Interviewer: The target is a luciferase domain-containing protein from Nitrososphaerota: MTKILLAMDLSLKEQISSFIRSLPNVERKHDPMSEEAYFYGLRNFAHFHGSQHIDIRLSKPQQEEALRTHMAIPHQYAPQAGWVSCILETKEQADNTKRLIKQAYDTCVSLNTLHKAAN
The starting design is an 80-residue minibinder: SKENRKIAKELRKELKKLKKEVDKRLKKDPEHAVLENFEDGIYYFLHKLIDTAGDEEKHEKAIRGARELIEQIKEYLAKN

Structure prediction before any mutation:
């Protein structure tokens, strides 16, 4: 009973963290910037700052599109590196965040495939 | 505090020094995942150490994070 009720009461943050952990080959790690960072291999592509703010590393074209369509806001400190910030206050924001996380993840997979092919 | 502001100033100086070496290596090996994360962390803490100076608890957290990053970068450079 309690687990079923808890699952129905999952916070937006918990929904996002569960989604990220469902992606293949993703590892949750401590990083100096964040207690909850997510890596694909050695690449940090997403990390939380508290329960309502997640930073996501996108390619430059993905970053430009996410900002243009208001799915994310500019990263305060590292916008030139492809990072964007997502606020998790509404269900719509969480849904957009999942889409951006998938894009970041797919970029990690693509970069890893190209690296293996070149070696 | 005055002590923490002094520590933060020294940490920013060290981060700027390390940034030069990290950027030099990234020119030779663009998109290196570990080096990119170091560069991202350096930018983050250079700003965080300034922006949190008015909140002692957040400032001390930023100081601890910056020290951790500096040690990670130095360890990496010593091995590579």
How does it sit?

Designer: Mostly on its second helix. There, Ala33 and Val34 meet target Leu42, Glu36 and Asp40 pair with target arginines, and Tyr44 lies against target Met33, His49 and Tyr77. The third helix covers target Pro32. All structures and binding effects here come from evaluating computer models, not from measurement.

Interviewer: Binder Tyr43 grazes target Tyr77 and Gln80. Which is predicted to bind more tightly, Tyr43Arg or the start?

Designer: Neither; they look equivalent, so the start remains the current lead. Arginine rests against Gln80, suggesting this peripheral spot tolerates another long side chain.

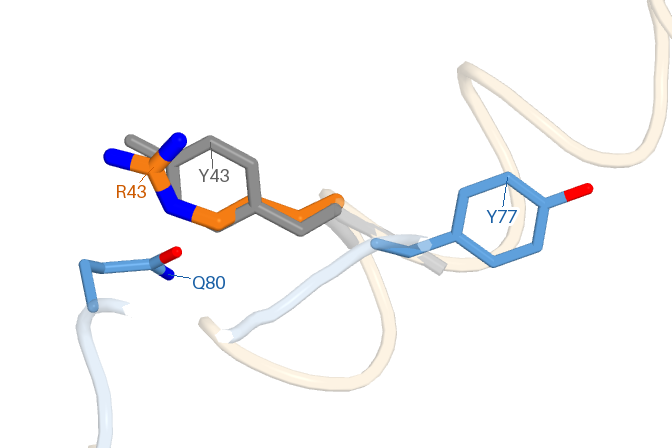
Tyr43Arg beside target Tyr77 and Gln80, with the old side chain gray, the new one orange and target residues blue. These views use one predicted model apiece and draw its polar contacts as dashes; the text counts only contacts that most of the models share.

Interviewer: Binder His47 leans on target Tyr77. Would His47Pro bind better or worse?

Designer: Better, by prediction, and it becomes the current lead. Proline also touches Tyr77. Its ring may suit that aromatic face, but proline usually strains helices, and the contacts don't explain the gain.

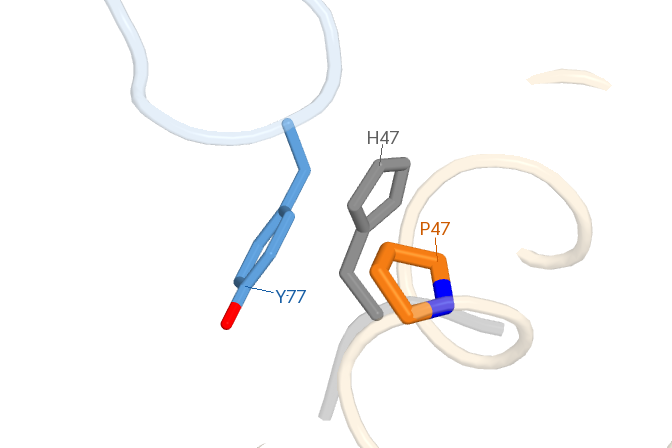
His47Pro beside target Tyr77.

Interviewer: Binder Ala33 touches target Leu42 and Arg43, and binder Leu69 touches target Pro32. Is predicted binding better with Ala33Ile and Leu69Phe?

Designer: No, far worse. Both keep their partners, and binder Asn37 gains a hydrogen bond, but binder Glu31 and Glu36 lose their bonds to Arg43. Added bulk at either site may unseat the helix.

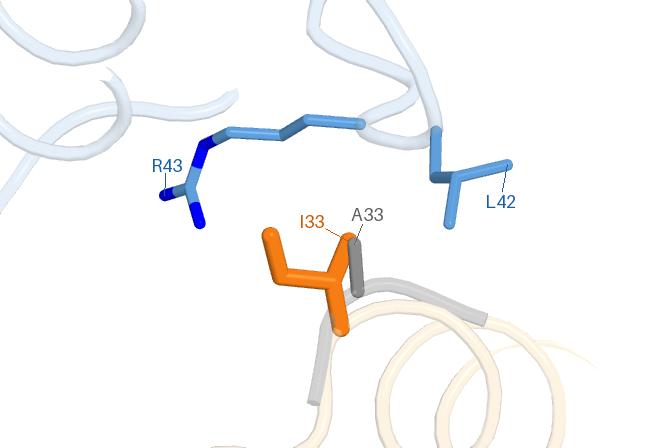
Ala33Ile beside target Leu42 and Arg43.

Interviewer: Binder Val34 meets target Leu42, while binder Glu36 forms salt bridges with target Arg43 and Arg57. Weaker or stronger with Val34Trp and Glu36Phe?

Designer: Much weaker, the prediction says, with no reliable placement on the target. Two large rings may not fit, and phenylalanine cannot hydrogen-bond to arginine.

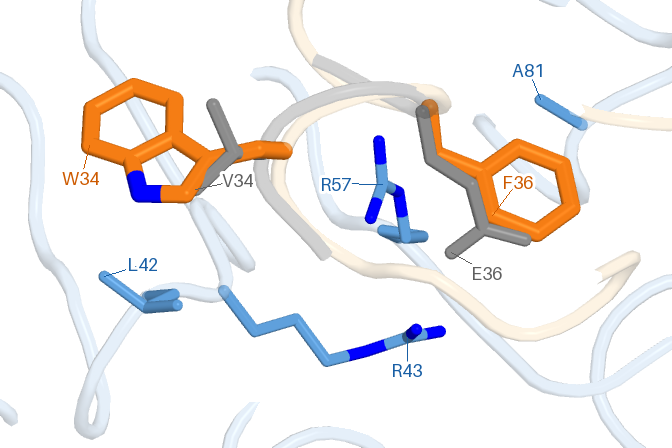
Val34Trp and Glu36Phe near target Leu42, Arg43, Arg57 and Ala81.

Interviewer: Does Glu36Lys, at that same arginine-facing position, improve complementarity?

Designer: No, predicted binding worsens sharply, and the model cannot settle on a pose. A positive charge facing two arginines is probably repelled.

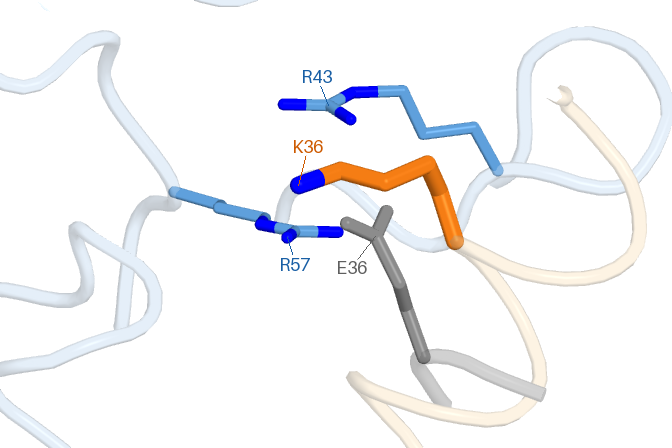
Glu36Lys near target Arg43 and Arg57.

Interviewer: In the binder's loop, Glu31 makes a backbone hydrogen bond to target Arg43, and His32 has no lasting contact. Evaluate Glu31Leu with His32Asn: better, worse or equivalent?

Designer: A better predicted binder, so both swaps join the current lead. Leucine keeps the backbone bond and nestles against target Leu114 and His115, while asparagine just brushes His115. Binder Asn37 shifts its hydrogen bonds from target Asp31 and Asn44 to the backbone of Leu42 and Asn44. The new hydrophobic contact plausibly helps, though neither swap is isolated.

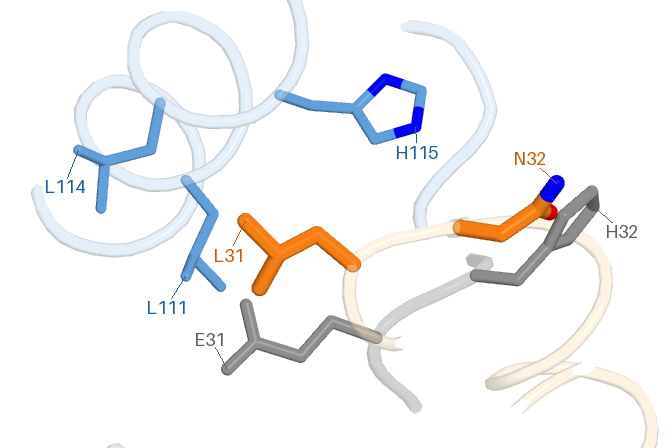
Glu31Leu and His32Asn near target Leu111, Leu114 and His115.

Interviewer: Leu31Gln with Asn37Ser changes that leucine and that backbone-bonding asparagine. Which binds more tightly, this mutant or the current lead?

Designer: The current lead, by a wide predicted margin; the mutant's placement is uncertain. Glutamine is less hydrophobic, and serine may be too short to reach the target's backbone.

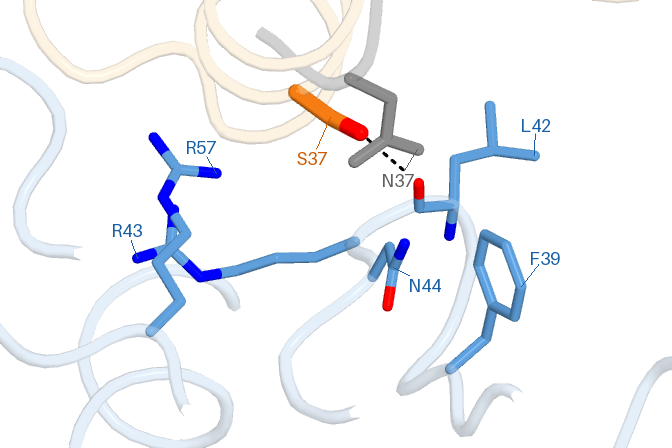
Asn37Ser near target Phe39, Leu42, Arg43, Asn44 and Arg57.

Interviewer: Would Leu69Phe alone, over target Pro32, bind better or worse?

Designer: Far worse in the prediction. The ring still touches Pro32, but binder Glu36 loses its packing against target Arg57. This swap is costly even without Ala33Ile, perhaps because its bulk nudges the binder.

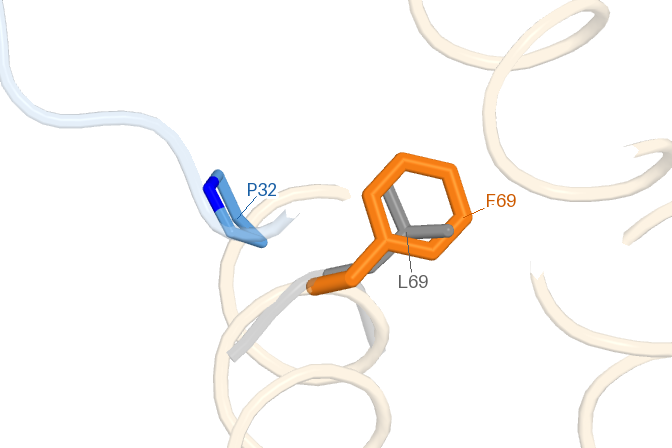
Leu69Phe beside target Pro32.

Interviewer: Binder Ala33 sits on target Leu42 and Arg43, and binder Glu36 bridges the target arginines. Is binding better with Ala33Gly and Glu36Tyr?

Designer: No, it is predicted to be far worse, with no dependable pose. Glycine gives up a methyl contact and may loosen the helix, while tyrosine may crowd the arginines.

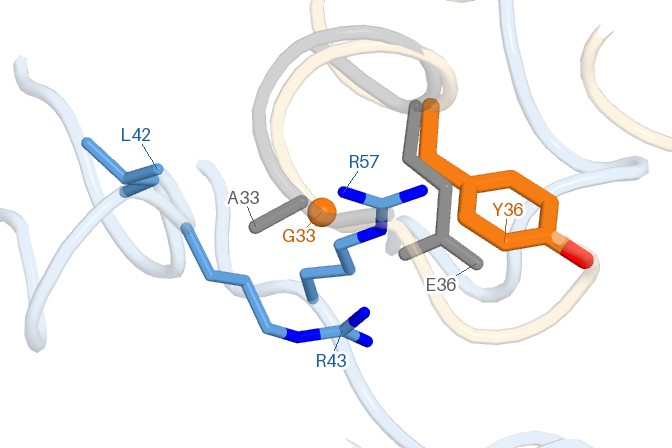
Ala33Gly and Glu36Tyr near target Leu42, Arg43 and Arg57.

Interviewer: Binder Leu31 rests on target Leu114 and His115, and binder Gly41 skims target Met33. Weaker or stronger with Leu31Phe and Gly41Asp?

Designer: Much weaker, as modelled. Phenylalanine holds no consistent contact. Aspartate touches Met33 but comes close to target Asp31, so repulsion may add to the loss.

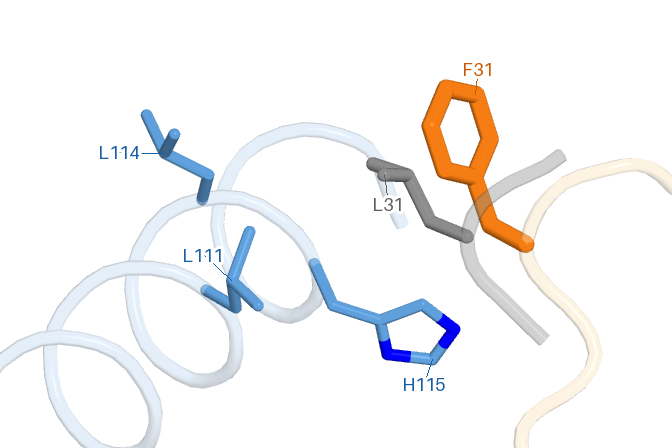
Leu31Phe near target Leu111, Leu114 and His115.

Interviewer: Binder Glu36 still pairs with target Arg43 and Arg57, while binder Tyr76 stays clear of the target. Do Glu36Gln and Tyr76His improve complementarity?

Designer: Yes, predicted binding improves, and this is now the current lead. Glutamine hydrogen-bonds to Arg43, and histidine makes no regular contact. So the salt bridges are dispensable, perhaps provided the replacement is polar, similar in size and not positive. The contacts don't explain the gain or show which swap earns it.

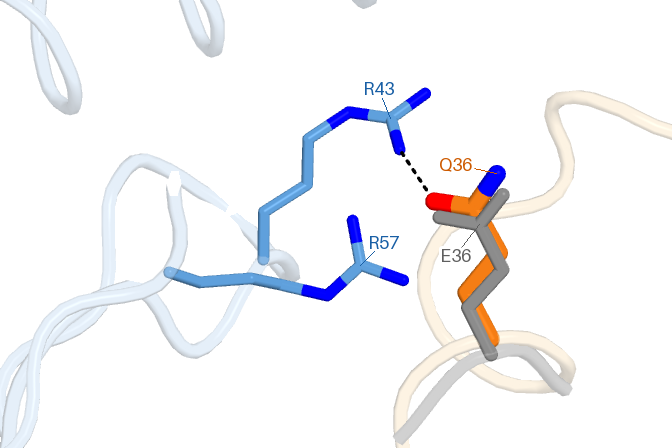
Glu36Gln near target Arg43 and Arg57.

Interviewer: Binder Asn37 bonds to the target's backbone, and binder Tyr44 meets target Met33, His49 and Tyr77. How do you rate Asn37Tyr with Tyr44Trp?

Designer: A far worse predicted binder. The new tyrosine hydrogen-bonds to target Asp31 and touches target Met33, Phe39 and Asn44, while tryptophan adds target His75. But the backbone bonds go, and binder Leu69 and Gln72 leave target Pro32. The larger rings may prop the third helix away.

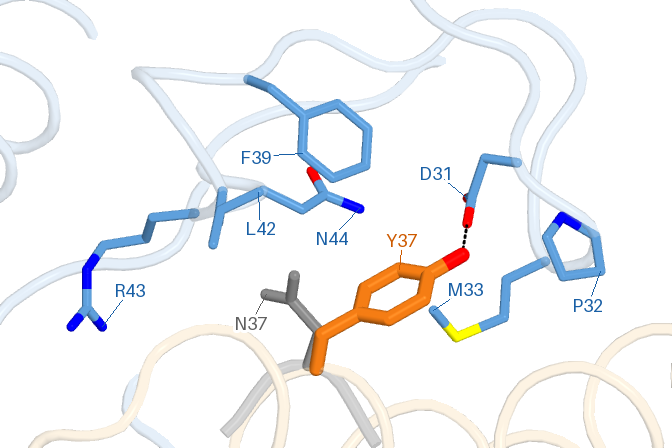
Asn37Tyr near target Asp31, Met33, Phe39 and Asn44.

Interviewer: Binder Asn32 brushes target His115, while binder Glu68 hydrogen-bonds to target His30 and touches target Pro32. Which binds more tightly, Asn32Trp with Glu68Leu or the current lead?

Designer: The current lead is predicted to, by far. Tryptophan still only brushes His115. Leucine keeps Pro32 but loses His30, so the missing hydrogen bond may matter.

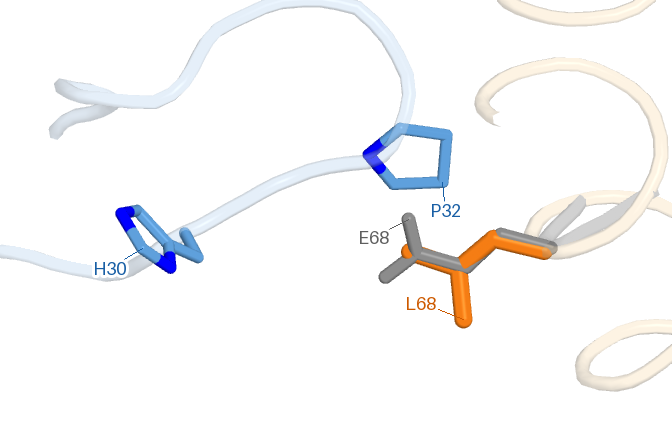
Glu68Leu near target His30 and Pro32.

Interviewer: In the current lead, Tyr43 rests against target Gln80, and Asp51 hydrogen-bonds to target Tyr77. Would Tyr43Leu with Asp51Glu bind better or worse?

Designer: Far worse, by prediction. Glutamate keeps the Tyr77 bond, but leucine only grazes Tyr77 and Gln80, and binder Leu31 loses its backbone bond to target Arg43. Leucine may lack the reach of tyrosine or arginine, though either swap could be responsible.

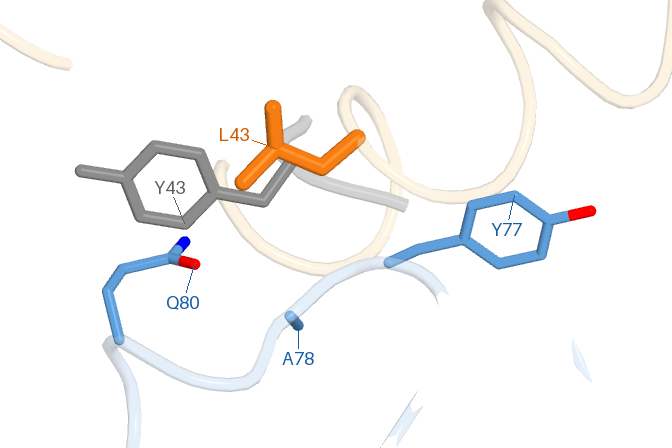
Tyr43Leu near target Tyr77, Ala78 and Gln80.

Interviewer: Binder Asp29 hydrogen-bonds to target His115, which binder Leu31 also touches. Is binding better with Asp29Glu and Leu31Arg?

Designer: No, predicted binding is much worse. Neither new residue holds a contact, the pose shifts, and binder Glu68 no longer lies against target His30. The loop seems to lose its anchor.

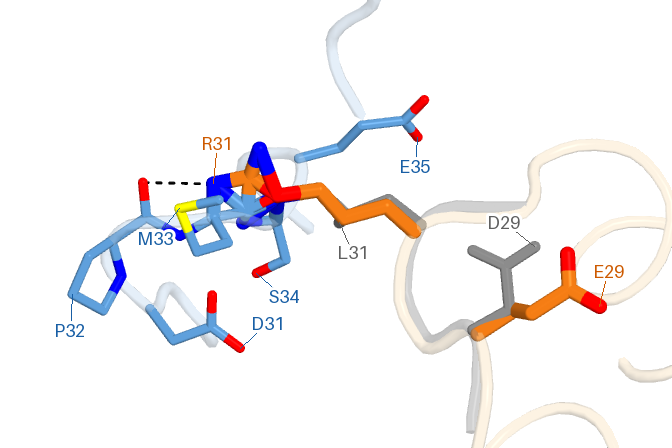
Asp29Glu and Leu31Arg, with the old binder laid onto the new pose, near target Asp31, Pro32, Met33, Ser34 and Glu35.

Interviewer: Ala33Leu with Asp51Lys changes binder residues touching target Leu42 and Arg43, and target Tyr77, respectively. Weaker or stronger?

Designer: Far weaker, as computed. Leucine keeps alanine's partners, but lysine loses the Tyr77 hydrogen bond. The binder's loop also gives up its bonds to target His115 and Arg43 and its contact with target Leu114, possibly pushed off by the added bulk.

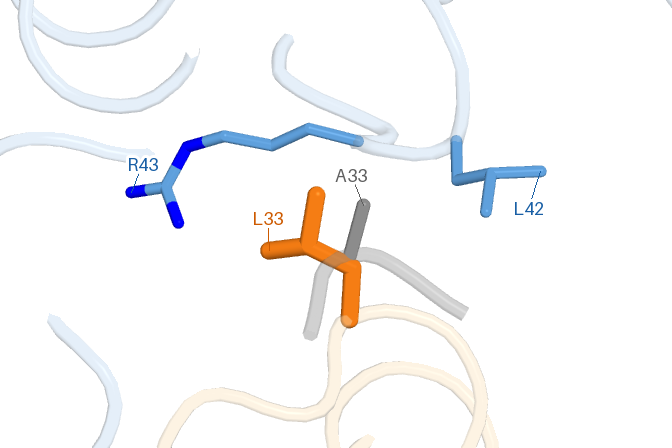
Ala33Leu beside target Leu42 and Arg43.

Interviewer: Which design comes out best?

Designer: The one carrying Glu31Leu, His32Asn, Glu36Gln, His47Pro and Tyr76His. It is predicted to bind far better than the start, with a confidently modelled interface: SKENRKIAKELRKELKKLKKEVDKRLKKDPLNAVLQNFEDGIYYFLPKLIDTAGDEEKHEKAIRGARELIEQIKEHLAKN

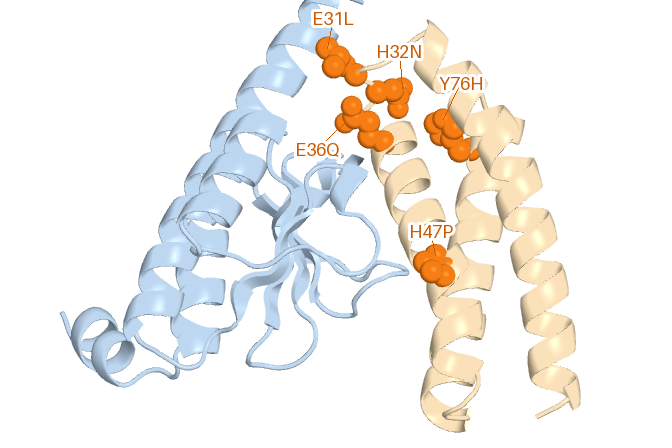
The final complex, with the target pale blue, the binder pale orange and side chains that differ from the start as orange spheres.

Interviewer: What does this target want from a binder?

Designer: The predictions favor a loop anchored by Asp29 and Leu31 at target Leu114 and His115. Along the second helix they favor small Ala33 and Val34 at target Leu42, polar Gln36 at target Arg43, and Asn37 bonding to the target's backbone. Binder Asp40, never varied, pairs with target Arg57 and Trp83.

Around target Tyr77 they favor aromatic Tyr44, compact Pro47 and hydrogen-bonding Asp51, with a long side chain at binder position 43 reaching target Gln80. Binder Phe45, Glu68, Leu69 and Gln72 cover target Pro32, with Glu68 also bonding to target His30.

The clearest things to avoid are lysine at binder position 36 and phenylalanine at 69. Extra bulk at 33, 34, 36, 37 or 44, an acid at 41, and replacing Leu31 also look unfavorable, but that evidence comes only from paired swaps.